The target is a DUF192 domain-containing protein from a Candidatus Woesearchaeota archaeon. Its binding site combines a helical stretch, including V21, M25 and R26, with loops that carry M29, F30, L44, R48, H53, F55, F56, F82 and L84.

Target sequence: MITNETKSKVLAKDVIICDNVWLSMRGLMFRKELQKGQALLIDLHKDRSAGIHMFFVNFPIDVIWLNSEKLVVESIEDVKPFTLKDPKKFARYILELPKGTLKQKPVSFGDRFTFGLR

The binder is a nanobody, numbered sequentially along its chain rather than by an antibody convention.

Starting sequence: EVQLVESGGGQVETGGSLRLSCQASGSLSSIFLVAWFRQRPGKEREFVATILVGDGITTYGSSVKGRFTISRDNAKSTVYLQMNSLKPEDTAVYYCYARQGYDSSWGQGTQVTVSS

A model of the two together, with the target as the first chain:
């Protein structure tokens, strides 16, 4: 479960975890569109300058970058297929959500998130 | 970090062909994907083509589909972009991009100029 603790909002209950380099590189490639309440969570294992790619991802998404303290450092709504998005800051976690999630449940820089990495 | 060197750019007339090369440091087998992007004058960098190195699956931008072909030669650690039926609107700096593990790299770019 992915929760914005600062705003007391649950963003996702069904989470796909990418905790190794192979899963992280594939991400949402060749998958069906994310449904409401679903998310993909990438753990990069330390703060790094790591962007996302939308190659072979045929639907738009919303994206949140979190640092090692699980604080929001950047977010982007409506990331389109065939694009690259690089964060301006280092992050450890990348959270990929259905398009529209951030419109309904906005985040601010420094918001604290909670989630398990099992 | 993988280093990428593009070559094969130049000047060509409308309807002509060019083949761009993107040579990677080390083995292509360590690279997840390679993509070509281009930046036309006064425009943002845009997607052209990509190949998954492991299985050879490709996709193309709509403006180049049917005219451009991306391919790889693992023995030479090189990815190619064959550009056929070139148009003046294909004039741009072409950049090679690669993802390897958590890292990504860009080449320095090669100029393609298509004259009327």

All structures and binding outcomes here are computed predictions, not experimental measurements. Each round mutates the parent sequence, meaning the best binder so far, and is compared with it.

## Round 1: Y97F

Y97, in the binder's CDR3, rests against target F55 and L84. Removing its hydroxyl with Y97F leaves predicted binding about the same, and the parent sequence stands. Phenylalanine keeps both contacts, although binder R99 loses touch with target H53. The ring, rather than the hydroxyl, appears to do the work.

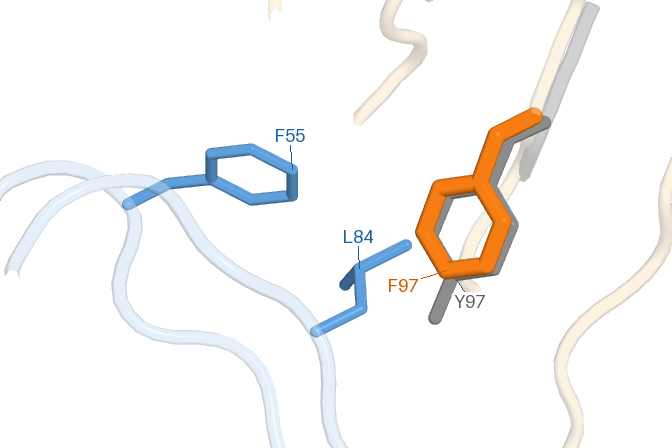
Y97F beside target F55 and L84, with the old side chain in gray, the new one in orange and target residues in blue. Here and below, any dashes link polar atoms that lie close in one sampled model; the text goes by what most predictions agree on, which may be fewer bonds.

## Round 2: A35Y and I57F

Both mutations introduce aromatic rings: A35 in CDR1 touches target F55, and I57 in CDR2 touches target F56. The pair is predicted to bind far worse and is dropped. No reliable binding pose emerges. Crowding around the two target phenylalanines is plausible, but neither mutation can be blamed individually.

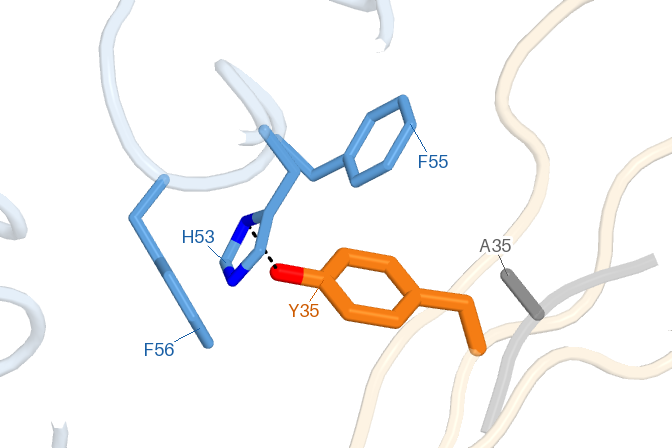
A35Y with target H53, F55 and F56.

## Round 3: D55R

D55R reverses the charge of a CDR2 residue that has no stable contact with the target. The variant scores level with the parent sequence and is not adopted. Arginine finds no partner either, which probably explains the indifference to charge. Elsewhere, binder F32 loses its contact with target R26.

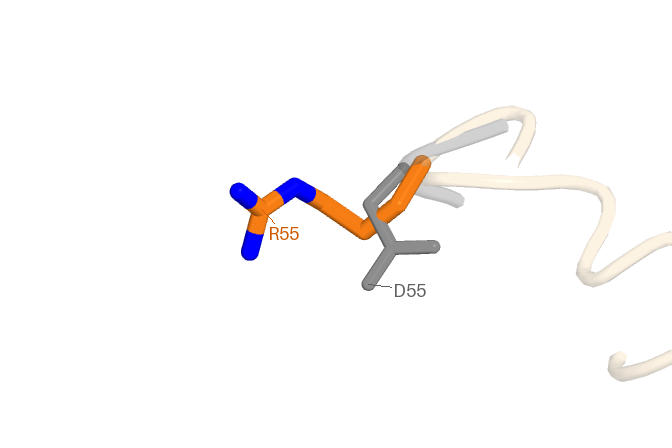
D55R, with no target residue near enough to show.

## Round 4: T50S and L52F

In CDR2, T50 lies against target F55 and F56, while L52 meets target M29, F30 and F56. Shrinking the first to serine and enlarging the second to phenylalanine is strongly disfavored by the calculation, so both are discarded. The complex cannot be placed with confidence. A lost methyl group, an oversized ring or both could spoil the fit.

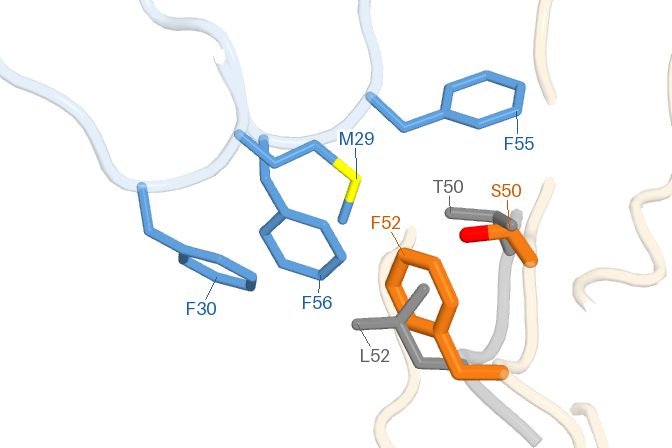
T50S and L52F among target M29, F30, F55 and F56.

## Round 5: Q100M

Q100 in CDR3 only grazes target M25. Replacing it with methionine makes no appreciable difference to predicted binding, and glutamine stays. The methionine holds no lasting contact, and binder R99 slips off target H53. Added hydrophobicity seems to offer little without a surface to cover.

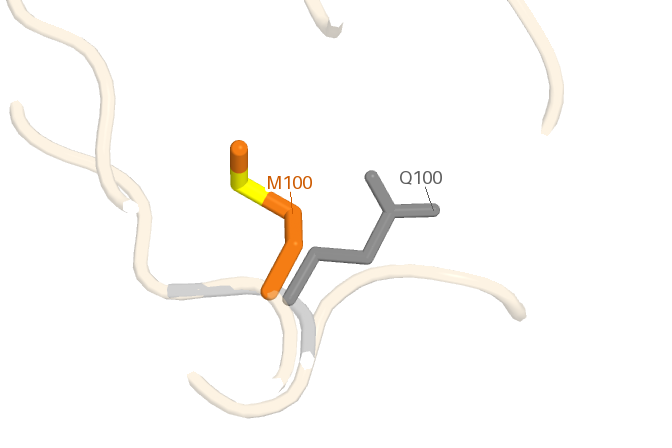
Q100M, with no target residue within drawing range.

## Round 6: T50V

T50V swaps a hydroxyl for a methyl on the CDR2 residue that touches target F55 and F56. It is predicted to boost binding and joins the parent sequence. Valine meets the same two rings with nearly the same shape. The likely gain is chemical, since a nonpolar group suits aromatic neighbors better than a hydroxyl that must shed water.

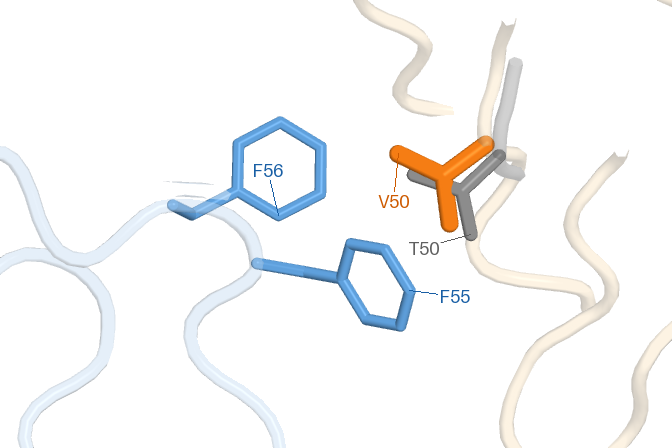
T50V against target F55 and F56.

## Round 7: T59V

The same exchange is made at T59 in CDR2, which contacts target F56 and F82. T59V is predicted to bind worse and is set aside. Both contacts persist, so they do not explain the loss. The hydroxyl may be useful here for meeting water or supporting the binder's own structure.

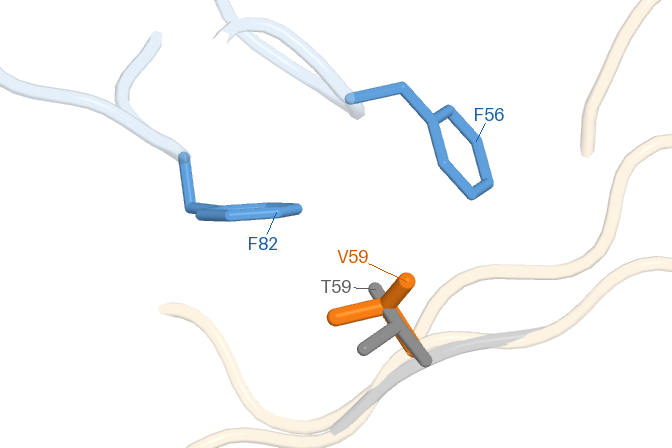
T59V next to target F56 and F82.

## Round 8: F32V

F32 in CDR1 spans target M25, R26 and M29. Substituting valine is computed to be highly unfavorable, and phenylalanine is retained. Valine reaches only M25, suggesting that a short, branched side chain cannot replace a broad ring across this patch.

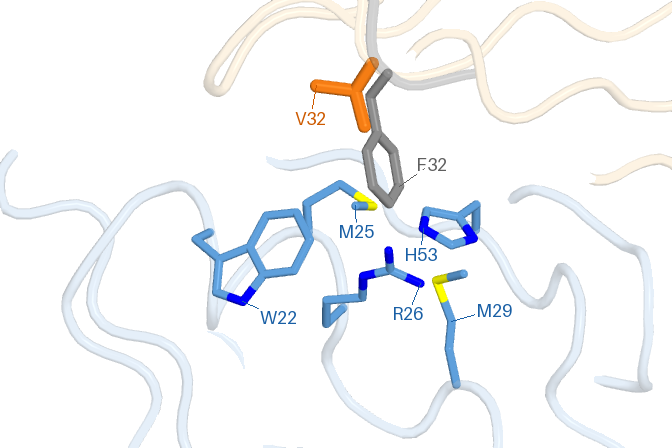
F32V with target W22, M25, R26, M29 and H53.

## Round 9: Y102Q

Y102 in CDR3 lies against target V21, L44 and R48 and hydrogen-bonds to the V21 backbone. Y102Q scores about even with the parent sequence, which is kept. Glutamine gives up V21 but still touches L44 and R48, while binder D103 gains a salt bridge to target R48. The new charge pair may offset the loss.

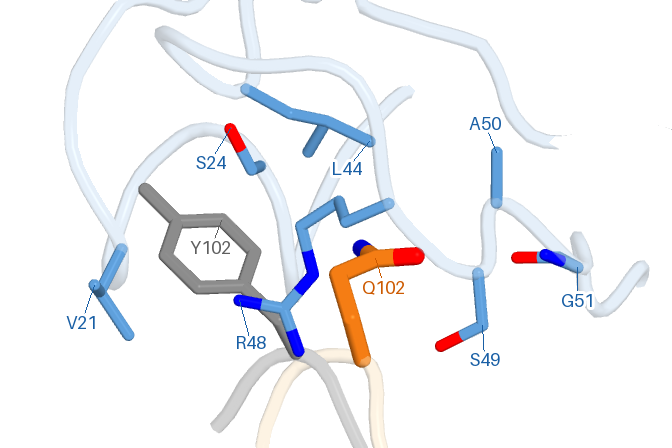
Y102Q near target V21, L44 and R48.

## Round 10: T58D and S104K

Two charges are added: T58 in CDR2 just brushes target F56, and S104 in CDR3 has no steady partner. The double mutant is favored by the calculation and becomes the parent sequence. D58 remains peripheral, whereas K104 hydrogen-bonds to target S49 and forms a salt bridge with target D86. These polar contacts are a plausible source of the gain, though the two mutations are not tested separately.

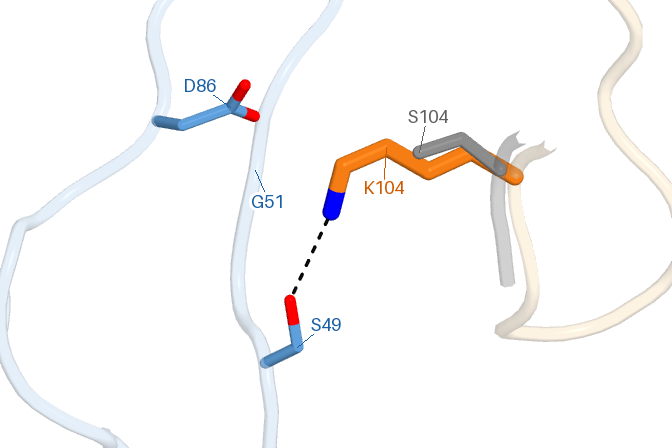
S104K with target S49, G51 and D86.

## Round 11: V50T and G101Y

V50T restores threonine against target F55 and F56, while G101Y places a ring where the CDR3 glycine skims target V21 and M25. Together they are predicted to diminish binding sharply and are rejected. T50 keeps both neighbors, Y101 presses on V21, and binder R99 gains contact with target M25. Undoing round 6 probably costs something, and replacing a flexible glycine may strain the loop.

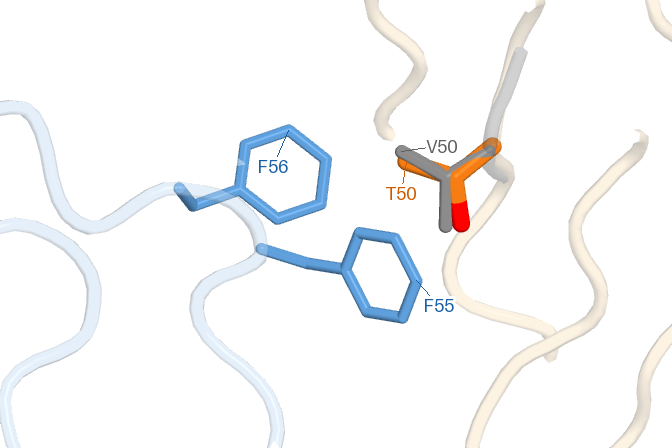
V50T beside target F55 and F56.

## Round 12: L33A

L33 in CDR1 contacts target H53 and F55. Trimming it to alanine leaves the predicted outcome essentially unchanged, and leucine remains in the parent sequence. Alanine makes no stable contact with the target, so the leucine's packing apparently contributes little on balance.

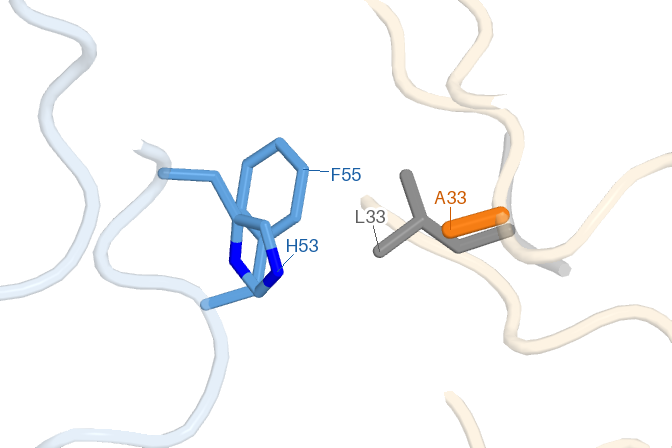
L33A near target H53 and F55.

## Round 13: L33M and D58E

L33, against target H53 and F55, becomes methionine, and D58, at the fringe of target F56, becomes glutamate. This variant scores below the parent sequence and goes no further. Both residues keep their neighbors, and binder F32 even gains target W22. The contacts offer no explanation, and the cost cannot be assigned to either mutation.

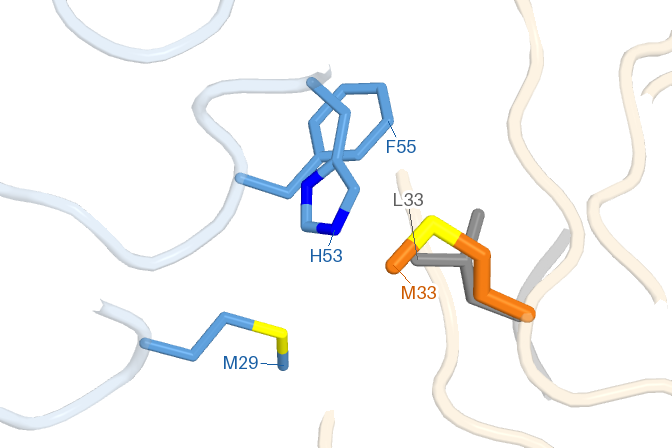
L33M with target M29, H53 and F55.

## Round 14: V50T

V50, resting on target F55 and F56, now reverts to threonine alone. The reversion is predicted to bind worse, so valine stays. Threonine touches the same rings, again pointing to a preference for nonpolar chemistry. The loss is smaller than in round 11, which suggests that G101Y adds a penalty there.

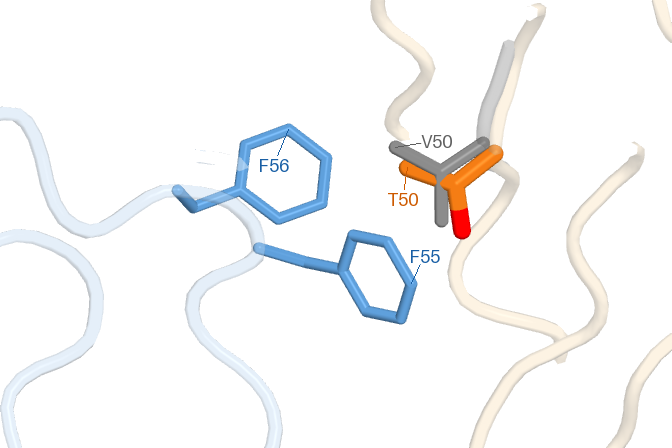
V50T between target F55 and F56.

## Round 15: R99I

In the parent sequence, R99 of CDR3 hydrogen-bonds to the backbone of target G51. R99I is predicted to bind better and is carried forward. Isoleucine nestles against target M25 and H53. Binder K104 takes over the G51 backbone hydrogen bond, giving up target S49 and its salt bridge to target D86. The benefit probably comes from adding nonpolar packing while keeping that backbone group satisfied.

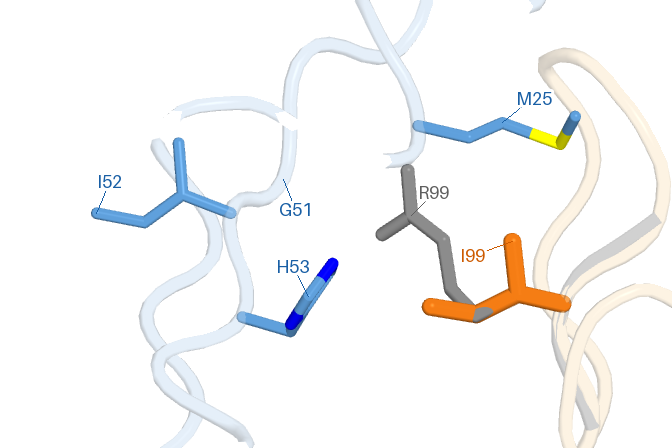
R99I among target M25, G51, I52 and H53.

## Round 16: T59V and G101E

T59, touching target F56 and F82, becomes valine, and G101, lightly touching target V21 and M25, becomes glutamate. The combination is computed to be unfavorable and is not kept. V59 preserves its contacts, and E101 leans on V21, a nonpolar partner for a charged residue. Since T59V alone is disfavored in round 7, the effect of G101E remains uncertain.

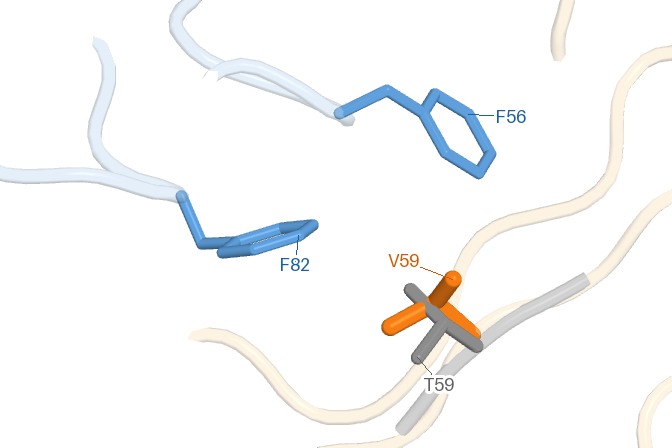
T59V alongside target F56 and F82.

## The resulting design

The best design is that of round 15, carrying T50V, T58D, R99I and S104K. It is predicted to bind far better than the starting nanobody, with a confidently modelled interface.

Final sequence: EVQLVESGGGQVETGGSLRLSCQASGSLSSIFLVAWFRQRPGKEREFVAVILVGDGIDTYGSSVKGRFTISRDNAKSTVYLQMNSLKPEDTAVYYCYAIQGYDKSWGQGTQVTVSS

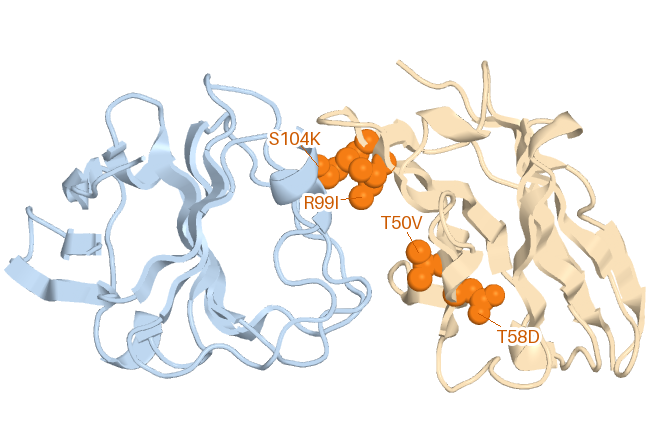
The final complex, with the target in pale blue, the binder in pale orange and the mutated side chains as orange spheres.

## What the target wants

The predictions favor a largely nonpolar binder surface over target F55, F56, F82 and L84. Binder A35, F37, F47, V50, I57, T59, Y97 and W106 supply it, while L52 extends it to target M29 and F30. Position 50 prefers valine to threonine, yet position 59 prefers threonine to valine. At 97, either tyrosine or phenylalanine serves.

Toward the target's helical stretch, the calculation favors a broad ring at binder position 32 and isoleucine over arginine at 99. Lysine at 104, introduced together with D58, provides a hydrogen bond to the target backbone. Binder positions 33, 55, 100 and 102 tolerate alanine, arginine, methionine and glutamine, respectively, without predicted gain.

The changes to avoid are shrinking F32 and the pairs A35Y with I57F and T50S with L52F, all predicted to be very costly. Replacing G101 and combining L33M with D58E also deserve caution, although the evidence against them comes only from double mutants.